Designing a nanobody against a Bacillaceae nuclear transport factor 2 family protein

An extended stretch of protein chain poses a mixed chemical problem: its backbone needs hydrogen-bond partners, while greasy and charged side chains sit close together along it. The site on this Bacillaceae nuclear transport factor 2 family protein is such a stretch at the N-terminus, plus part of a nearby helix.

Target: MQFESLIVECAENCGNAPKKELLRDLTIAFAKNDTEFCINCMRDDIVWELIGQNRFEGIGEYKEALNDWKKHQVKHLIIHNIITHGNTASLNGTMILQNETKIDFCDVYNFGGFGKKAKIKKITSYVIKTI

Starting nanobody: QVQLQQSGGGLVQAGGSLRLSCAASGRTSNIIIMGWFRQAPGKEREFVGGITMKTGTTTYADSVRGRFTISRDDAKATVYLQMNSLKPEDTAVYYCATEVVRSSGKVILYKVIWGQGTQVTVSS

Modelled complex:
């Protein structure tokens, strides 16, 4: 249970489609350290590849990576774009941490399975610390 | 806006019980969690327990599990902390807290709001 202040901005009709709403909510949950929500969006065989840094395979390693992220407190999340097509989607944005670190990121999502409740099979993340 | 008003507290003998109240006013439909923290002299503020307003799911710190119970009265936007089997180490200022959400245009604000605090003293 997390009591954290956060400002979220979305640049357009953020969440005006089911997958866009899901990815918006997932990104907010990540920024708030709501690990249960994040985990529930993933397949058990989730692959999270942090390009140039780490690769996490399976829900166990994904949970550990989320716990490691908990050291960071996000004060401001700006979602620039959410683009969806078929079972592929991307979201790019900016996180500003409490210590004023600025992180620009782009996440590419691959959904697995069929139907309306398909879970995320893979996340490819491009994360750049900027000033 | 959401405002919190605490009541209850006071002096009690070890082994006794107290019930704290935290009443929310204002835009209470914006409340997503309510909870309790405590701060003893010379110590950091620590989480005691909380409740998710949508589901009623409760969470407790290990130090109070089985002795403290959170309940709510949705009609009054009020959360209660029932403290049983009190020990001298439960002596602290107790704060209720809430996380609220607001949306305006393209901005979503998650904000933590604190109550004024209430003293609980457990004598041996």
């Amino acid at each position: 249970m997390q009591f954290e202040s956060l400002i979220v901005e979305c640049a357009e009709n953020c969440g005006n489609a089911p997958k866009k709403e899901l990815l918006r909510d997932l990104t907010i949950a990540f920024a708030k350290n709501d690990t249960e929500f994040c985990i529930n969006c993933m397949r058990d065989d989730i692959v999270w590849e942090l390009i140039g840094q780490n690769r996490f395979e399976g829900i166990g390693e994904y949970k550990e990576a989320l716990n490691d992220w908990k050291k960071h407190q996000v004060k401001h999340l700006i979602i620039h774009n959410i683009i969806t097509h078929g079972n592929t989607a991307s979201l790019n944005g900016t996180m500003i941490l409490q210590n004023e670190t600025k992180i620009d990121f782009c996440d590419v999502y691959n959904f697995g399975g069929f139907g309306k409740k398909a879970k995320i099979k893979k996340i490819t993340s491009y994360v750049i610390k900027t000033i | 806006q959401v405002q919190l008003q605490q009541s209850g507290g006071g002096l009690v003998q070890a082994g006794g019980s107290l019930r704290l109240s935290c009443a929310a006013s204002g835009r209470t439909s914006n409340i997503i969690i309510m909870g309790w923290f405590r701060q003893a002299p010379g110590k950091e503020r620590e989480f005691v327990g909380g409740i998710t307003m949508k589901t009623g799911t409760t969470t407790y710190a290990d130090s109070v599990r089985g002795r403290f119970t959170i309940s709510r009265d949705d009609a009054k936007a009020t959360v209660y902390l029932q403290m049983n089997s009190l020990k001298p180490e439960d002596t602290a200022v107790y704060y209720c807290a809430t996380e609220v959400v607001r949306s305006s245009g393209k901005v979503i604000l998650y904000k933590v709001i604190w109550g004024q605090g209430t003293q609980v003293t457990v004598s041996s």

All structures and binding effects here are computed, and none is measured. Numbering is sequential along each chain and follows no antibody scheme.

Initially, the binder's CDR3 runs along the target strand, with Lys106, Ile108 and Tyr110 pairing backbone to backbone with target Cys10, Val8 and Leu6, respectively. Binder Ile33, Phe37, Ala97 and Val112 surround target Phe3. Each trial modifies the working design, meaning the best so far, and is compared with it.

Trial 1. T98D and I108L change CDR3, where Thr98 grazes target Phe3 and Ile108 pairs with target Val8. Predicted binding is greatly reduced, and both are discarded. No reliable complex emerges. A carboxylate near a phenyl ring may be costly, or leucine may support the strand less well.

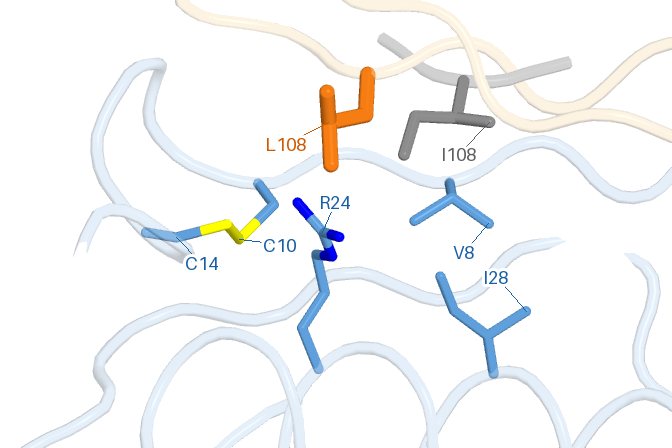
I108L near target Val8, Cys10 and Ile28, with the old side chain gray, the new one orange and target residues blue. Here and below, any dashes link polar atoms that lie close in one sampled model; the description keeps to bonds found in a majority of the models.

Trial 2. A97V enlarges a binder residue lying against target Phe3, and I108Y alters the backbone partner of target Val8. The pair underperforms in silico and is dropped. Its placement is uncertain, so crowding by either larger side chain is only a guess.

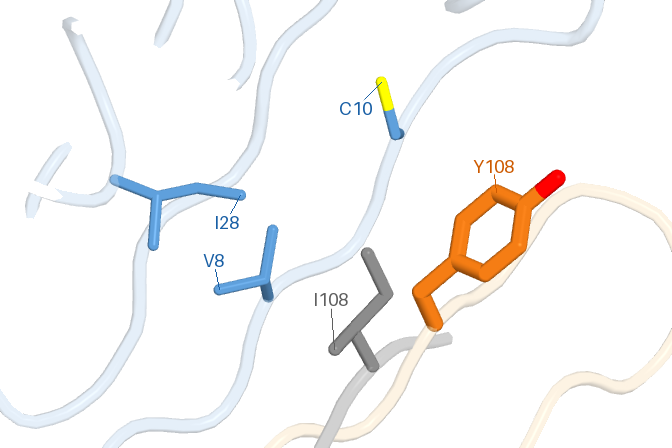
I108Y beside target Val8, Cys10 and Ile28.

Trial 3. L109M and Y110L replace CDR3 neighbors. Leu109 brushes target Leu6 and Ile7, while Tyr110 rests against target Leu6, Val8, Ile28 and Lys32. The calculation disfavors this variant, which is set aside without a dependable pose. Leucine may be unable to span strand and helix as the ring does.

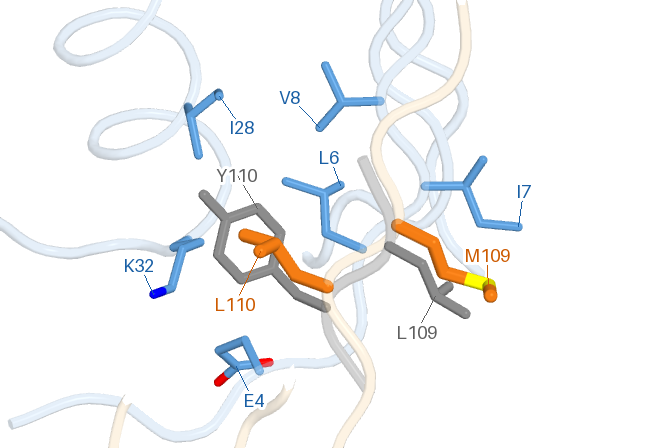
Y110L and L109M with target Leu6, Ile7, Val8, Ile28 and Lys32.

Trial 4. K106N and K111E remove CDR3 lysines, the first paired with and packed against target Cys10, the second skimming target Ser5. This is predicted to improve binding, and both enter the working design. Asn106 keeps the Cys10 contacts and adds packing against target Ala11, while Glu111 stays peripheral. Either that packing or the altered charge could contribute.

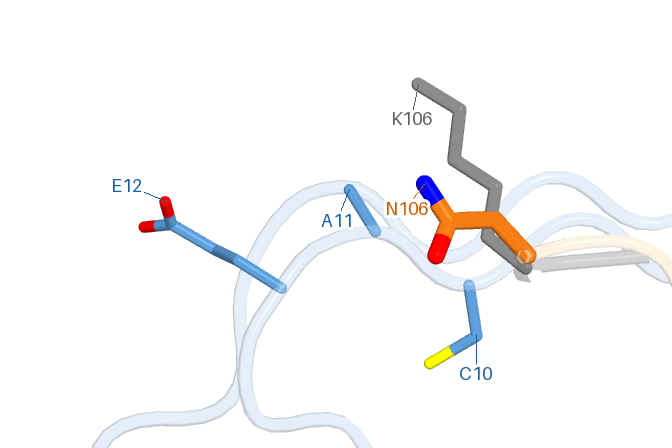
K106N alongside target Cys10, Ala11 and Glu12.

Trial 5. I108E comes with V112Y. Binder Ile108 pairs with target Val8, and Val112 sits against target Phe3 and Glu4 while its backbone bonds to Ser5. The combination is expected to reduce affinity sharply and is rejected. With no trustworthy structure, plausible causes are charge beside Val8 and excess bulk beside Phe3.

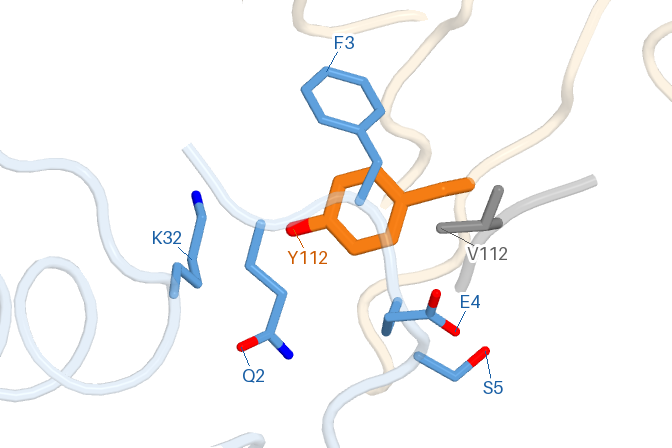
V112Y near target Phe3, Glu4 and Ser5.

Trial 6. T59H changes a CDR2 contact with target Met1, and Y110R replaces the ring bridging the target's strand and helix. The variant underperforms badly in silico, so neither is kept. Its binding geometry is unresolved. Arginine may suit the hydrophobic patch poorly, especially beside target Lys32, though His59 could share responsibility.

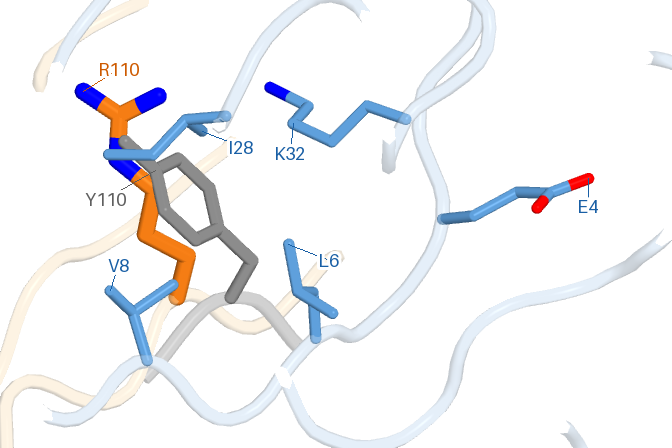
Y110R among target Leu6, Val8, Ile28 and Lys32.

Trial 7. V107D alters a CDR3 residue lightly touching target Ile7, Val8 and Glu9, while Y110H changes the ring over target Leu6 and Ile28. Together they are strongly disfavored by the calculation and are dropped. No convincing pose results. Aspartate might repel Glu9, and the smaller histidine might cover the patch inadequately.

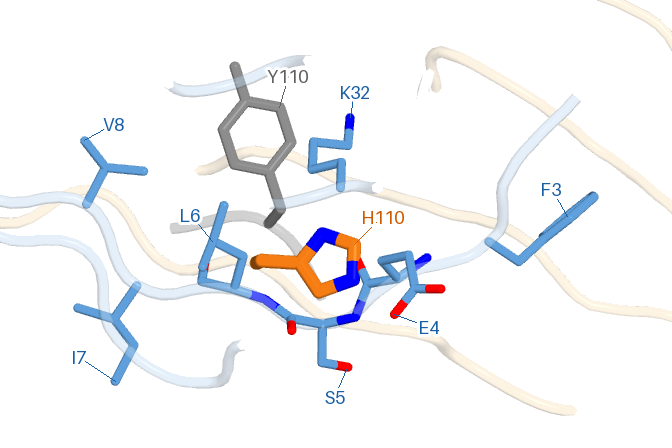
Y110H, laid onto the earlier design's pose, with target Leu6, Val8 and Lys32.

Trial 8. I33L reshapes a CDR1 contact with target Met1 and Phe3, and L109T replaces a leucine now packed against target Ile7. Predicted binding is improved, and both are carried forward. Leu33 keeps the same partners, while Thr109 only brushes target Leu6 and Ile7. The contacts do not explain the gain, although threonine's preference for strands could matter.

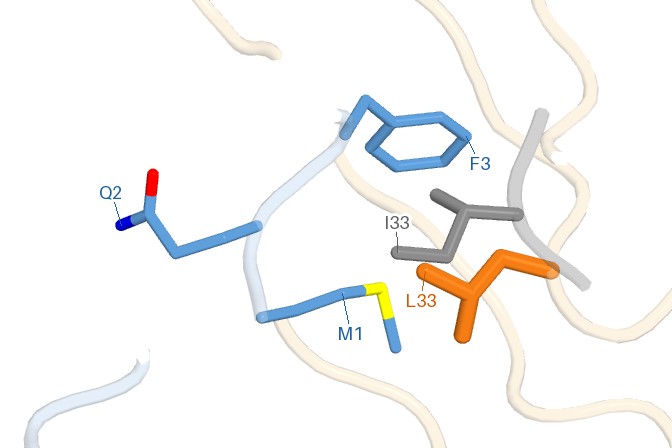
I33L next to target Met1, Gln2 and Phe3.

Trial 9. N30S changes a CDR1 residue with no lasting target contact, and V107I enlarges the valine skirting target Ile7, Val8 and Glu9. Predicted binding is essentially unchanged, so the working design stands. Ser30 remains uninvolved and Ile107 marginal, which probably explains the indifference.

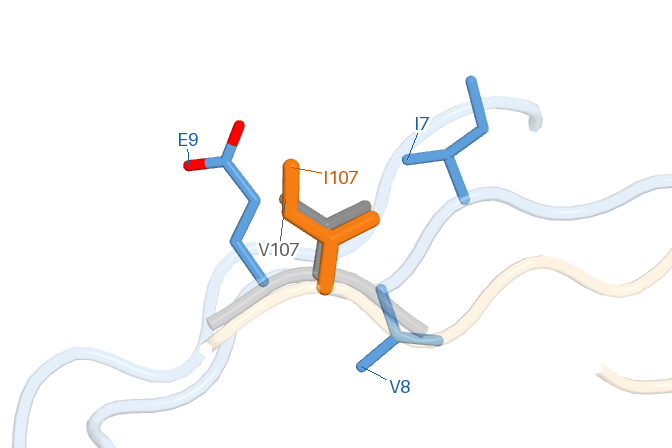
V107I beside target Ile7, Val8 and Glu9.

Trial 10. L33I restores the original residue against target Met1 and Phe3, while Y110S removes the ring contacting the strand and helix. The pair is predicted to impair binding severely and is discarded. The nanobody cannot be placed reliably. Since earlier designs dock with Ile33, losing the tyrosine is the likelier cause.

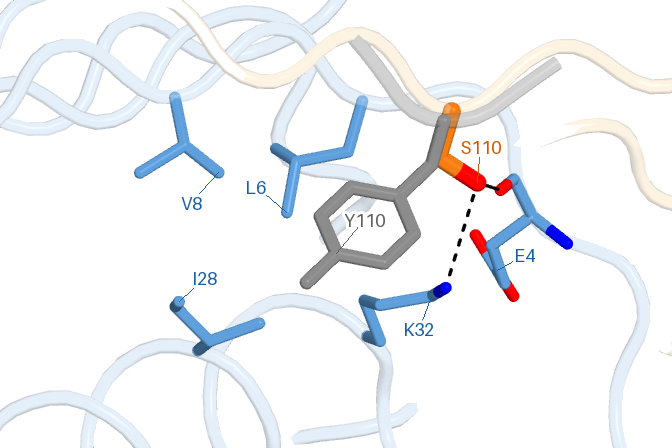
Y110S with target Leu6, Val8, Ile28 and Lys32.

Trial 11. T52I replaces a CDR2 threonine grazing target Met1, and N106R changes the partner of target Cys10. The calculation has no clear preference, and neither is adopted. Ile52 now packs against Met1. Arg106 retains the backbone bond but trades Cys10 packing for a salt bridge to target Glu12, possibly too exposed to add much.

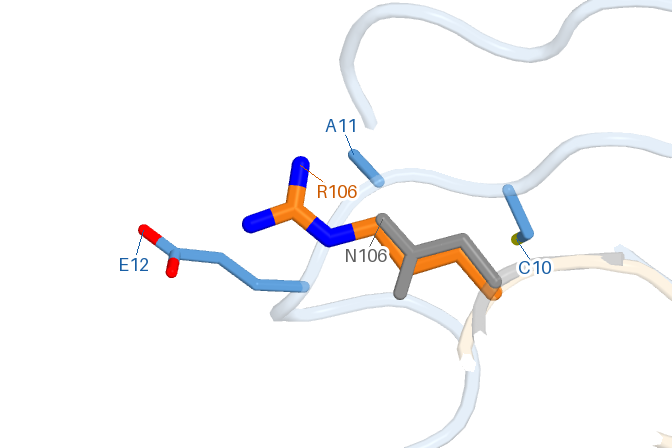
N106R near target Cys10, Ala11 and Glu12.

Trial 12. M34R accompanies E99L. Binder Met34 hardly reaches target Phe3, whereas Glu99 packs against it, bonds to the target's Glu4 backbone and forms a salt bridge with Lys32. The variant performs about equally in silico and is not retained. Both new residues make only glancing contacts, suggesting that Glu99's interactions are dispensable or their loss is offset.

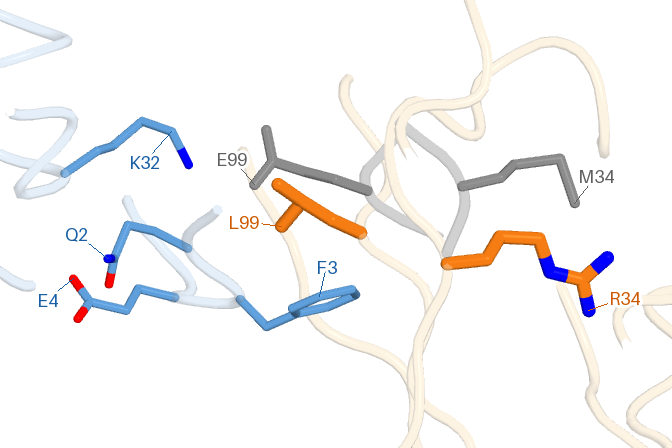
E99L and M34R with target Phe3, Glu4 and Lys32.

Trial 13. G50F and T57I change CDR2 residues at the fringe of target Met1. Expected affinity stays about level, leaving the working design as it is. Phe50 meets target Phe3, and Ile57 has no steady partner. Binder Leu33 and Thr59 lose Met1, Leu33 gains target Gln2, and Glu99's hydrogen bond moves to the Phe3 backbone. These shifts may cancel.

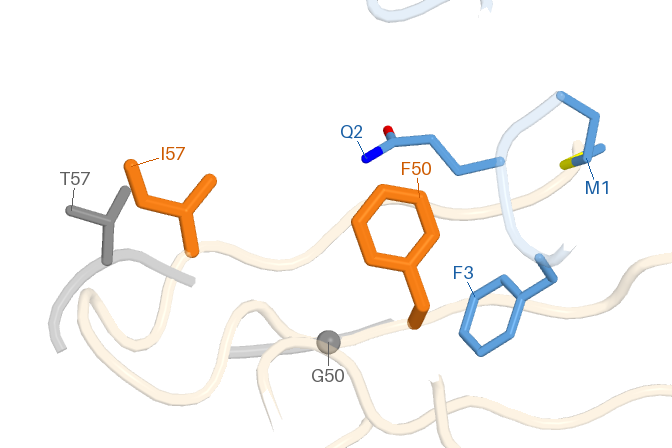
G50F and T57I around target Met1, Gln2 and Phe3.

Trial 14. N106S shortens the binder side chain against target Cys10, and V112T adds polarity where valine meets target Phe3 and Glu4. Predicted binding is reduced, and both are rejected. The backbone bonds survive and Thr112 adds a hydrogen bond to the Phe3 backbone, but packing against Cys10 and Glu4 disappears. That loss may outweigh the new bond.

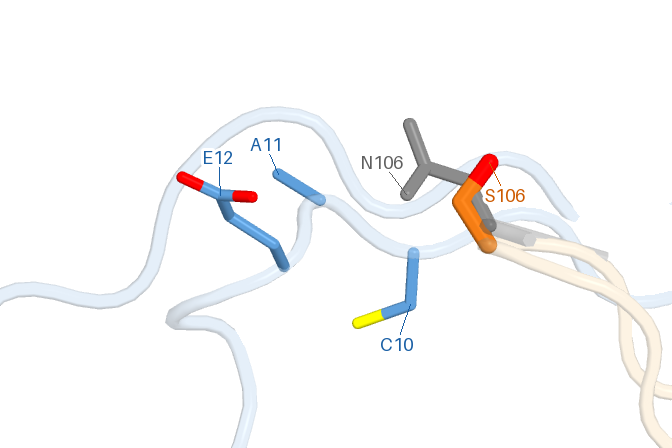
N106S beside target Cys10, Ala11 and Glu12.

Trial 15. V100T and V107T replace CDR3 valines, the first without a stable target contact, the second skimming target Ile7, Val8 and Glu9. The variant outperforms the working design in silico and takes its place. Contacts at both positions are unchanged and offer no explanation. Perhaps threonine preserves the branched shape while suiting solvent better.

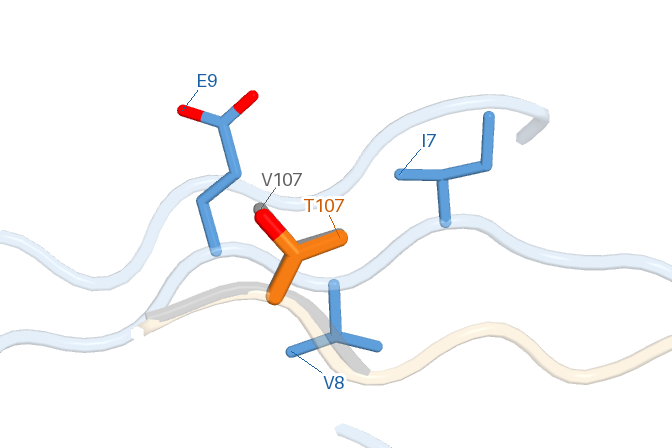
V107T alongside target Ile7, Val8 and Glu9.

Trial 16. M34L alters a faint CDR1 contact with target Phe3, and Y110V replaces the ring lying across target Leu6, Val8, Ile28 and Lys32. A large drop in affinity is expected, so neither is kept. No credible pose is found. Valine probably lacks the reach to cover this patch, though its effect is not isolated.

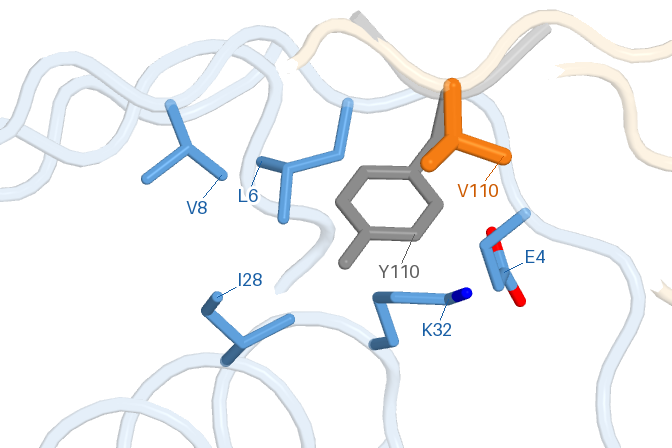
Y110V, laid onto the earlier design's pose, with target Leu6, Val8, Ile28 and Lys32.

The best design comes from trial 15 and carries I33L, V100T, K106N, V107T, L109T and K111E. Its predicted binding is far better than the starting nanobody's, and its interface is modelled with confidence.

Final nanobody: QVQLQQSGGGLVQAGGSLRLSCAASGRTSNIILMGWFRQAPGKEREFVGGITMKTGTTTYADSVRGRFTISRDDAKATVYLQMNSLKPEDTAVYYCATETVRSSGNTITYEVIWGQGTQVTVSS

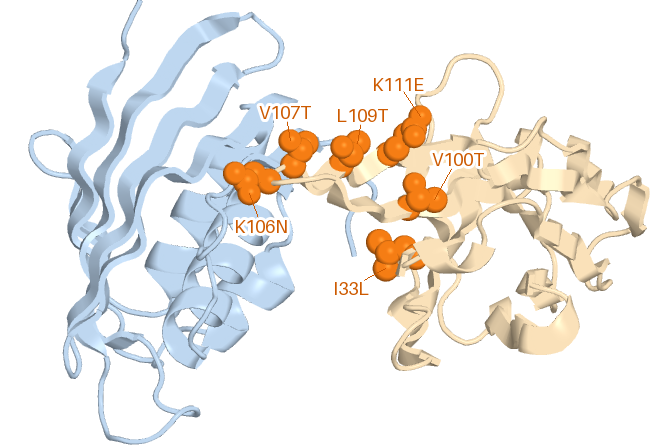
The whole final complex, with the target pale blue, the binder pale orange and side chains that differ from the start as orange spheres.

The predictions favor a binder whose CDR3 positions 106, 108 and 110 pair with the backbone of target Cys10, Val8 and Leu6. Asparagine suits 106, where it also reaches target Ala11 and the Glu12 backbone. Isoleucine remains preferred at 108, and tyrosine at 110, where its ring spans strand and helix. Threonines are welcome at the lightly engaged positions 107 and 109.

They also favor a mostly hydrophobic cradle for the target's N-terminus. Binder Leu33, Phe37, Ala97 and Val112 enclose target Phe3, while Leu33, Phe47 and Thr59 meet target Met1. Salt bridges seem less decisive, since variants gaining or losing one come out about level.

Because every trial pairs replacements, advice on single positions is inference. On that basis, the calculations argue against replacing Tyr110 or Ile108, enlarging Ala97 or Val112, placing acids at 98 or 107, or giving up packing at 106 and 112 for an extra hydrogen bond.